# Mutating a minibinder against an HTH hxlR-type domain-containing protein

The site on this HTH hxlR-type domain-containing protein from Archangiaceae posed a mixed chemical problem. Aromatic and aliphatic side chains lay among arginines, a lysine and the polar groups of a short loop, so a binder had to cover nonpolar surface while accommodating charges and hydrogen-bonding groups. All structures here were modelled rather than measured, and every effect on binding should be read as a prediction.

Target sequence: MRKTSSTNFKNERALDESCPLAYAIRLIGHRWKPHLLWDLFSGPKRFSELKARTEGISERMLASQLKQLEVDGLVEKLPLRPGARVAKYRISQAGQQLQPLLLELARWGQKHRVARRDRGK

Starting sequence of the 88-residue minibinder: MDYEKMSIKELFELLDELQKRHDPGLSGPMGQMFSDIERNILGGGDSEAAIQALKNLLKVKPPEMRAVLRPLIKKAKKYAAEKEKEAQ

This is the structural model for those sequences.
């Protein structure tokens, strides 16, 4: 039995239990998580490949985000094979189901975002 | 057009062209995804995720692109199976 002792934790659990959308947004709503998932939909990638494709992320932050995605069951760290030099990360079965949803969300975002020039005024 | 006679590379080039026509605002990120998928399939790596990515595109792409995706998925599965046998 998991004990809960903070008001913040109880509030988060109550919302997740009553609103599946709030739960889903909590899992992917960190600023780099949608981008990392996007990069992994096409196939496994090494940590260095994800770092190179994610502008502005530190190695520490990338490791943290990948671990959170792994704990949440959206990404898997592939086991090293004999002779393999580095591990790869792969989208999980649960994570790959997000692909069509994230594609539609990206389409919505492209349609509704304010141009950078206009936003600066 | 007879998509079943086209190569995997030609079908990806056609998909990229169709993506630019149908939804140009996403052409950059989609082009990158198509290129990554192609590389995973033709490079003989773990193609399972790449093929699933193609299947998921059927759920959201317009009919013209789906007509290209179906033969592409069929060819990609065959190619991946052949590459897996060679790796054993």
């Amino acid at each position: 039995m998991r004990k809960t002792s903070s008001t913040n934790f109880k509030n988060e659990r109550a919302l997740d239990e009553s609103c599946p959308l709030a739960y889903a947004i909590r899992l992917i709503g960190h600023r780099w998580k949608p981008h990392l998932l996007w990069d992994l939909f096409s196939g496994p990638k090494r940590f260095s490949e994800l770092k190179a494709r994610t502008e502005g992320i530190s190695e520490r932050m990338l490791a943290s985000q990948l671990k959170q995605l792994e704990v949440d069951g959206l990404v898997e760290k592939l086991p090293l094979r004999p002779g393999a030099r580095v591990a790869k990360y792969r989208i999980s079965q649960a994570g790959q189901q997000l692909q069509p949803l994230l594609l539609e969300l990206a389409r919505w975002g492209q349609k509704h975002r304010v141009a950078r020039r206009d936003r600066g005024k | 057009m007879d998509y079943e006679k086209m190569s995997i590379k030609e079908l990806f080039e056609l998909l990229d062209e169709l993506q630019k026509r149908h939804d140009p605002g996403l052409s950059g990120p989609m082009g990158q995804m198509f290129s990554d998928i192609e590389r995973n399939i033709l490079g003989g790596g773990d193609s399972e995720a790449a093929i699933q990515a193609l299947k998921n595109l059927l759920k959201v792409k317009p009919p013209e692109m789906r007509a290209v995706l179906r033969p592409l998925i069929k060819k990609a599965k065959k190619y991946a199976a052949e590459k897996e046998k060679e790796a054993q």

In the starting model, the binder's second helix lay against target W38, F41 and S42 and formed salt bridges with target K45 and R53. Its third helix ran along the target helix bearing Q96, Q99, P100 and L103, and binder loops approached target R107. All mutations were in the binder, and each trial was built on and compared with the incumbent, the best design up to that point.

## Trial 1: A50L and L57R

With A50L and L57R together, the modelled interface deteriorated sharply. Both positions lay in the third helix, where A50 had grazed target S42 and L57 had only brushed target Q99 and L103. The variant gave no reliable pose, so its contacts could not be assessed. Added bulk or a poorly placed charge may have been responsible, but the two mutations could not be separated, and both were discarded.

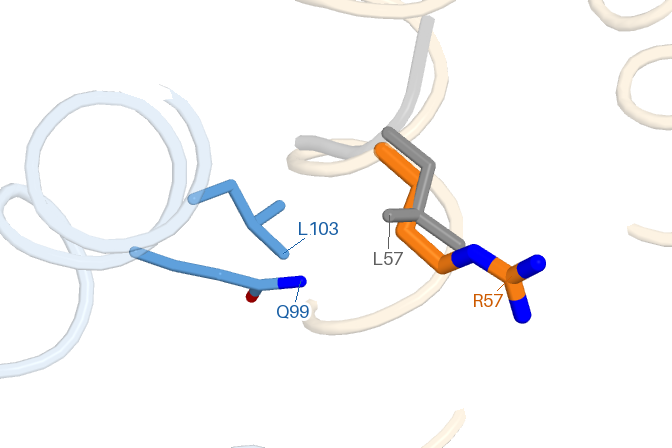
L57R, overlaid on the earlier design's pose near target Q99 and L103, with the old side chain in gray, the new one in orange and target residues in blue. The close-ups each come from a single predicted structure, whose polar contacts are dashed; only those that persist from model to model count as bonds in the text.

## Trial 2: D23E

D23E increased predicted affinity. The loop aspartate had formed a salt bridge with target R107; glutamate preserved it and also packed against the arginine, plausibly because of its extra methylene. Elsewhere, backbone hydrogen bonds appeared from binder P29 to target W38 and from binder V60 to target R107, while binder K59 lost contact with target P100 and V60 with target E104. The variant became the incumbent.

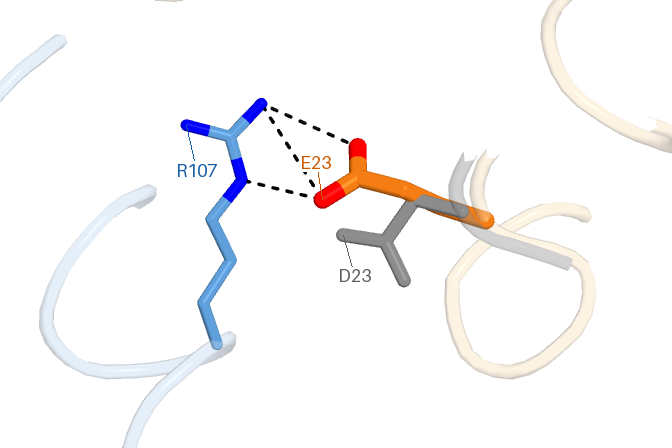
D23E beside target R107.

## Trial 3: D36E

Predicted affinity decreased steeply with D36E. From the second helix, D36 had hydrogen-bonded to target S42 and formed salt bridges with target K45 and R53. Glutamate retained only the bridge to R53, and the backbone hydrogen bond between binder P29 and target W38 was also lost. The longer side chain probably carried the carboxylate beyond the point where it could reach all its partners. D36 was retained.

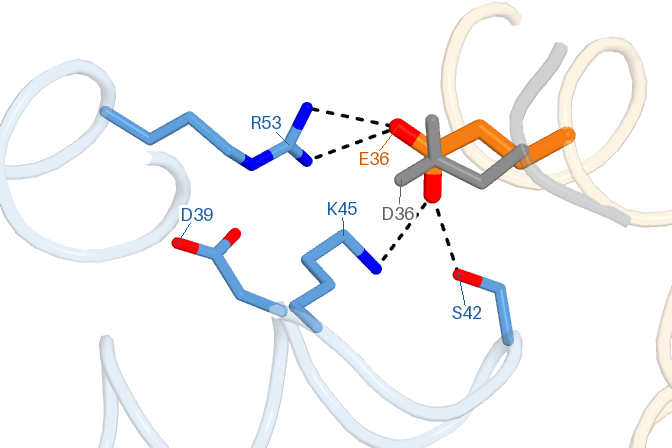
D36E with target D39, S42, K45 and R53.

## Trial 4: A53V and L58M

Combining A53V and L58M in the third helix made the modelled interface deteriorate greatly. Binder A53 had made a backbone hydrogen bond to target Q99, which gave way to packing with valine, and binder N56 lost its hydrogen bond to the backbone of target Q96. Position 58 made no persistent target contact with either side chain. The branched valine may have displaced the helix, although an effect of methionine within the binder could not be excluded. Neither mutation was kept.

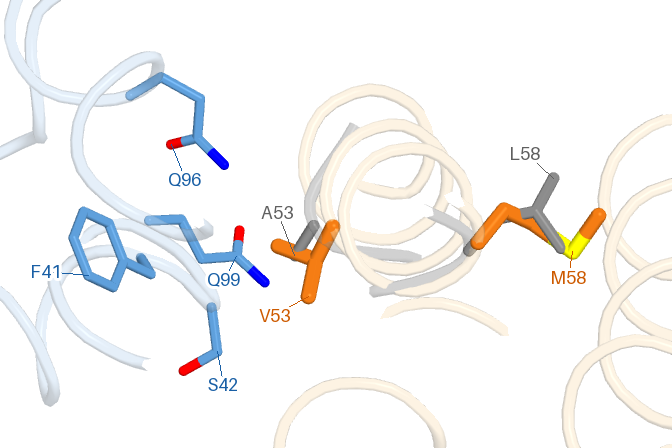
A53V and L58M, shown with target F41, S42, Q96 and Q99.

## Trial 5: M30Y

M30Y decreased predicted affinity. Methionine in the second helix had rested against target W38, and tyrosine touched both W38 and L103. The surrounding contacts shifted: binder L26 moved from target R107 to Q110, and binder K59 and V60 regained contact with target P100 and E104, respectively. Binder P29 lost its backbone hydrogen bond to W38, and binder Q52 left target Q96. The rigid ring seemed to be accommodated only at the expense of neighbouring interactions, and M30 stayed.

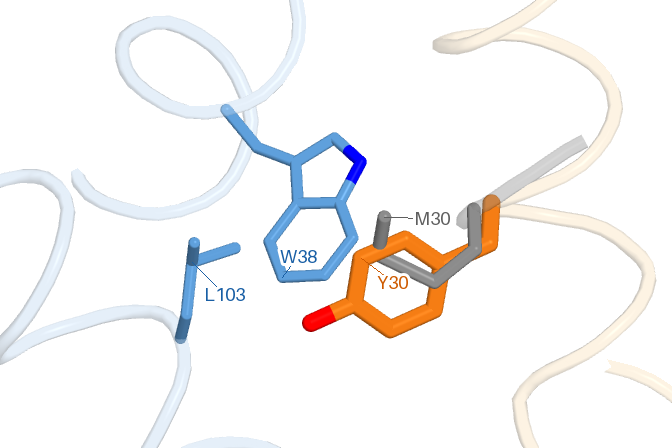
M30Y with target W38 and L103.

## Trial 6: A49T

The modelled interface improved with A49T. Alanine in the third helix had made only glancing contact with target F41, S42, G43 and Q96, whereas threonine packed against target G43. Because glycine leaves its backbone exposed, a modestly larger side chain could plausibly fill the space beside it. This variant replaced the incumbent, carrying both D23E and A49T forward.

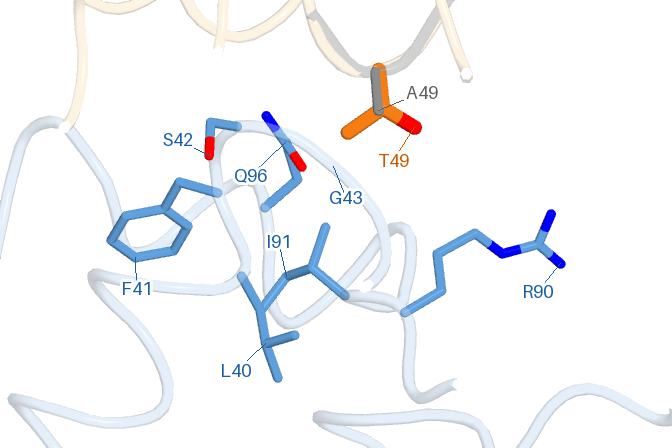
A49T near target F41, S42, G43 and Q96.

## Trial 7: L26Y and P29Y

L26Y and P29Y together produced a large decrease in predicted affinity. The loop residue L26 had packed against target R107, but tyrosine lay against target W38 and A106 instead. Position 29, in the second helix, touched W38 before and after, and binder D46 gained a salt bridge with target R90. Losing the leucine contact or crowding new rings around W38 could each have been costly. Neither mutation was tested alone, and the pair was dropped.

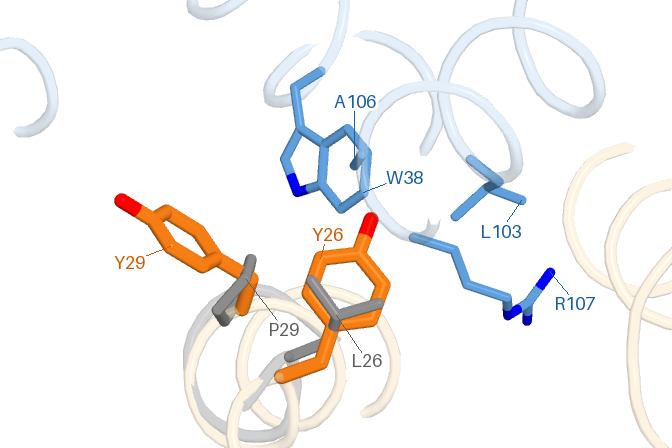
L26Y and P29Y with target W38, L103, A106 and R107.

## Trial 8: E23A and L26W

The modelled interface deteriorated severely when E23A was paired with L26W. Alanine gave up the salt bridge and packing with target R107 and merely skimmed target Q110. Tryptophan also left R107, settling against target W38, A106 and Q110, while binder L57 gained contact with target L103. The new packing apparently did not compensate for the lost interactions with the arginine, although each mutation's share was unresolved. The incumbent stood.

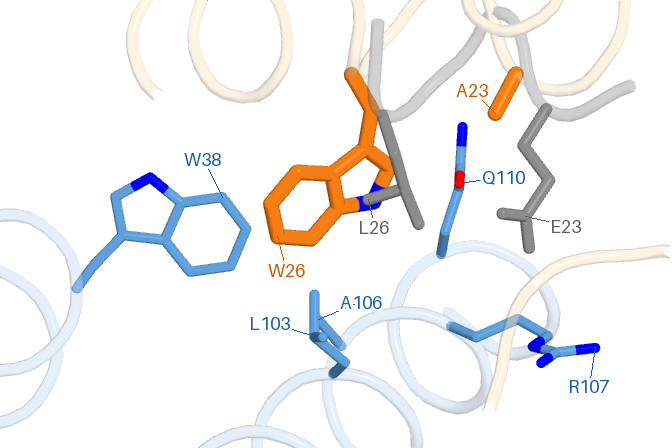
E23A and L26W with target W38, A106, R107 and Q110.

## Trial 9: Q32E

Q32E left predicted affinity essentially unchanged. Glutamine in the second helix had packed against target R53. Glutamate might have been expected to pair with that arginine, but instead lay near the like charge of target D39. The contacts did not explain why this carried no evident cost, and the mutation was not adopted.

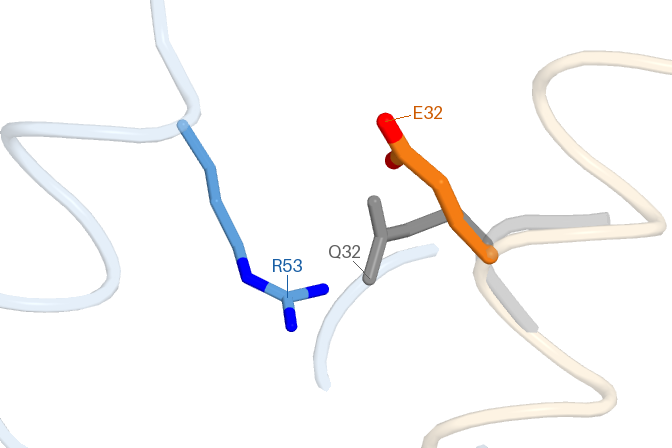
Q32E beside target R53.

## Trial 10: G43E

The modelled interface was about as good with G43E as without it. This binder loop position made no lasting contact with the target as either glycine or glutamate, so the added charge presumably remained in solvent. The incumbent kept its glycine.

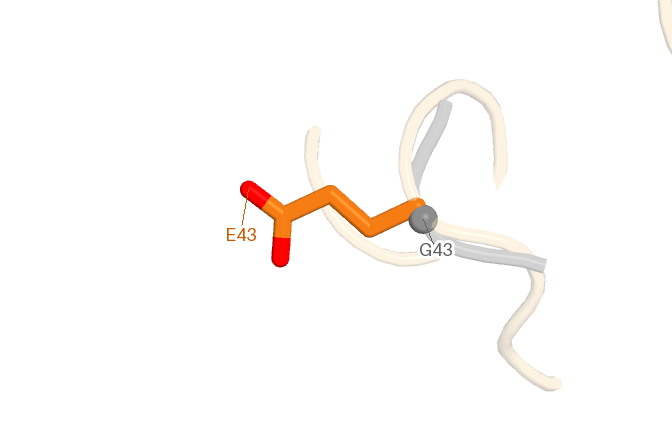
G43E, with no target residue close enough to be drawn.

## Trial 11: D36I

D36I decreased predicted affinity drastically. Isoleucine could supply neither the aspartate's hydrogen bond to target S42 nor its salt bridges with target K45 and R53, and the variant could not be placed on the target with confidence. Taken with D36E, this suggested that the position depended on both the charge and the short reach of aspartate, which was again retained.

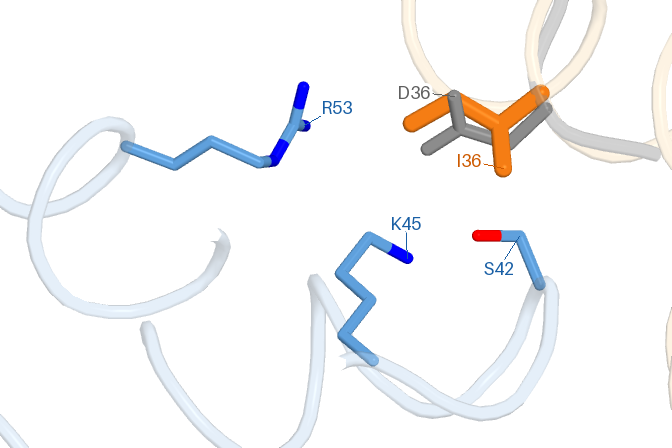
D36I with target S42, K45 and R53.

## Trial 12: T49I

Predicted affinity held roughly level with T49I. Isoleucine maintained the contact with target G43 and extended to target P44 and R90, without any net benefit. Since both residues are branched at the beta carbon, filling the space beside G43 may have mattered more than the threonine hydroxyl or any further reach. T49 remained.

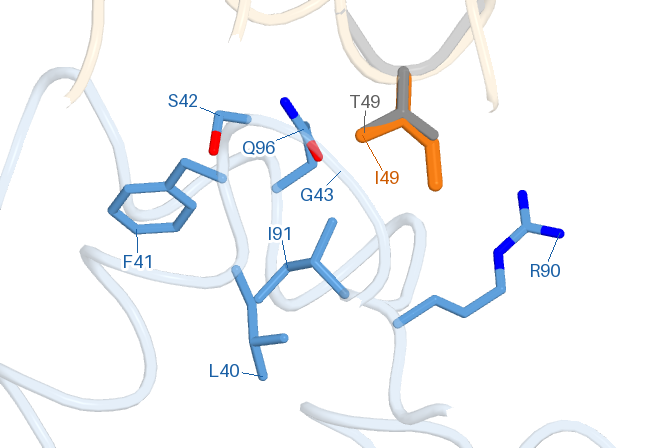
T49I near target S42, G43, R90 and Q96.

## Trial 13: G25Y

With G25Y, the modelled interface deteriorated. The loop glycine had scarcely reached target Q110, whereas tyrosine packed against both R107 and Q110, and binder T49 gained a backbone hydrogen bond to target Q96. However, binder E23 and L26 both ceased to pack against R107. The ring appeared to displace existing partners of the arginine, and the loop may also have needed the flexibility of glycine. The mutation was rejected.

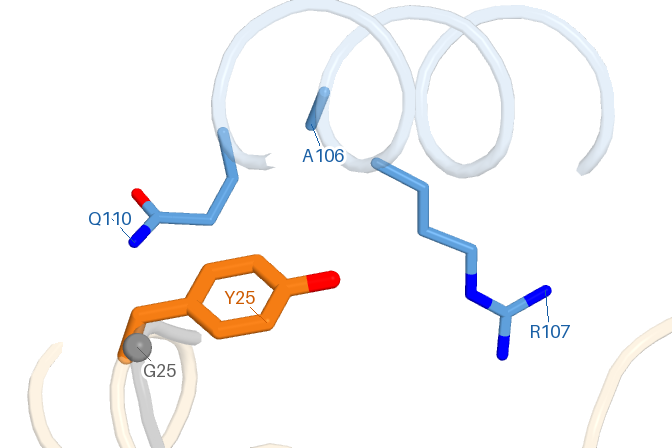
G25Y with target A106, R107 and Q110.

## Trial 14: M30F

A large decrease in predicted affinity followed M30F. Like tyrosine, phenylalanine touched target L103 in addition to the W38 contact made by methionine. The contacts explained neither the loss nor why it exceeded that of M30Y. The two results suggested that a flexible, unbranched chain fitted this space better than a ring, and M30 was kept.

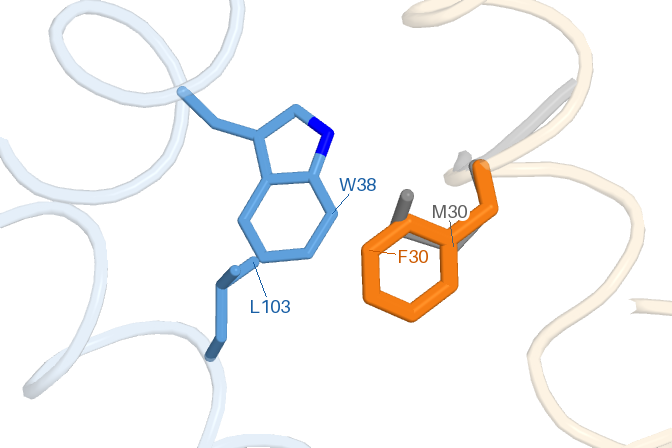
M30F with target W38 and L103.

## Trial 15: E23Y

E23Y caused the modelled interface to deteriorate substantially. Tyrosine still packed against target R107 and formed a hydrogen bond to it, but the salt bridge was gone. A neutral hydroxyl was apparently a poor substitute for a carboxylate beside this guanidinium group. The incumbent retained E23.

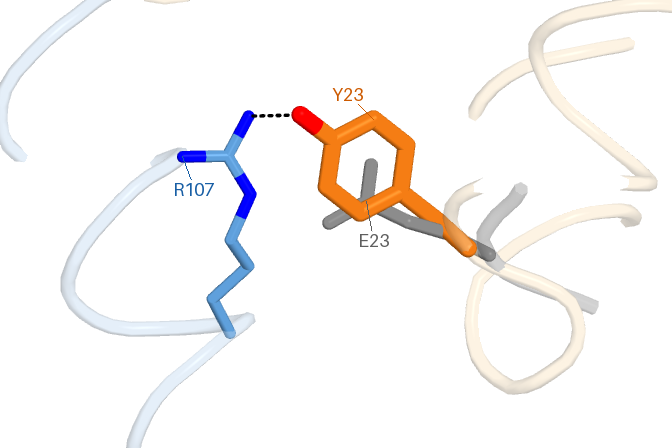
E23Y beside target R107.

## Trial 16: P29V

P29V had no appreciable effect on predicted affinity. Valine packed against target W38, as proline had, and also showed a backbone hydrogen bond to it. A compact nonpolar side chain seemed sufficient here, with no specific need for the proline ring. The mutation was not carried forward.

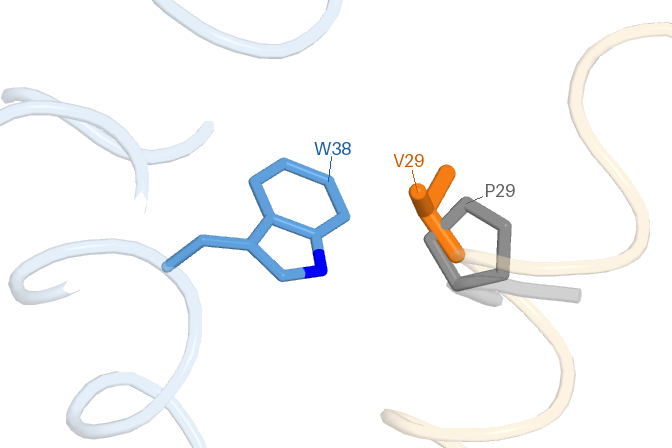
P29V beside target W38.

## Trial 17: D16M and K61Q

Predicted affinity increased when D16M and K61Q were introduced together. Position 16, in the first helix, had no sustained target contact before or after. The loop residue K61 had placed a positive charge near target R107, whereas glutamine hydrogen-bonded to that arginine. Replacing repulsion with a hydrogen bond offered a plausible explanation, but an indirect contribution from D16M was not ruled out. Both mutations entered the incumbent.

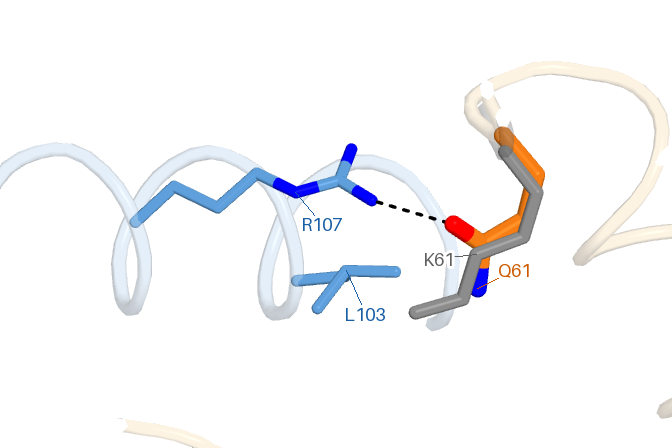
K61Q with target L103 and R107.

## The resulting design

The best design overall combined D16M, D23E, A49T and K61Q. Its predicted affinity was far higher than that of the starting design, and its interface was modelled with confidence.

Final sequence: MDYEKMSIKELFELLMELQKRHEPGLSGPMGQMFSDIERNILGGGDSETAIQALKNLLKVQPPEMRAVLRPLIKKAKKYAAEKEKEAQ

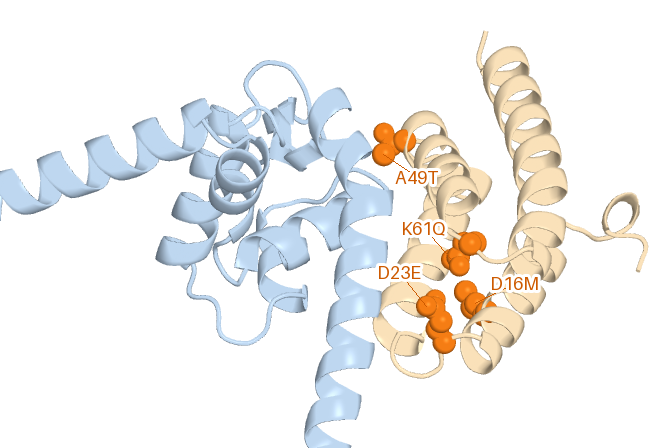
The whole final complex, with the target in pale blue, the binder in pale orange and the side chains that differ from the start as orange spheres.

## What this target wanted from a binder

The predictions favored carboxylates of the appropriate length at the target's basic patches: glutamate at binder position 23 for target R107, and aspartate at position 36 for target S42, K45 and R53. Around R107 they also favored retaining binder G25 and L26, with a neutral hydrogen-bonding residue at position 61, although that change was tested only alongside D16M.

Against target W38, the models preferred methionine at binder position 30 and accepted proline or valine at position 29. Beside target G43, threonine or isoleucine served at position 49. Other contacts came from binder positions that were never varied: M33 on target W38 and F41, I37 and N40 at target S42, N56 along target Q96, Q99 and P100, and V60 on target P100, L103 and E104.

The predictions argued against lengthening binder D36 or making it nonpolar, removing the charge at position 23, and placing aromatic rings at positions 25 and 30. More tentatively, because the evidence came from paired mutations, they disfavored rings at positions 26 and 29 and larger side chains at positions 50, 53 and 57. Added bulk often made new contacts without increasing predicted affinity, so the models favored preserving the charged interactions and filling gaps modestly.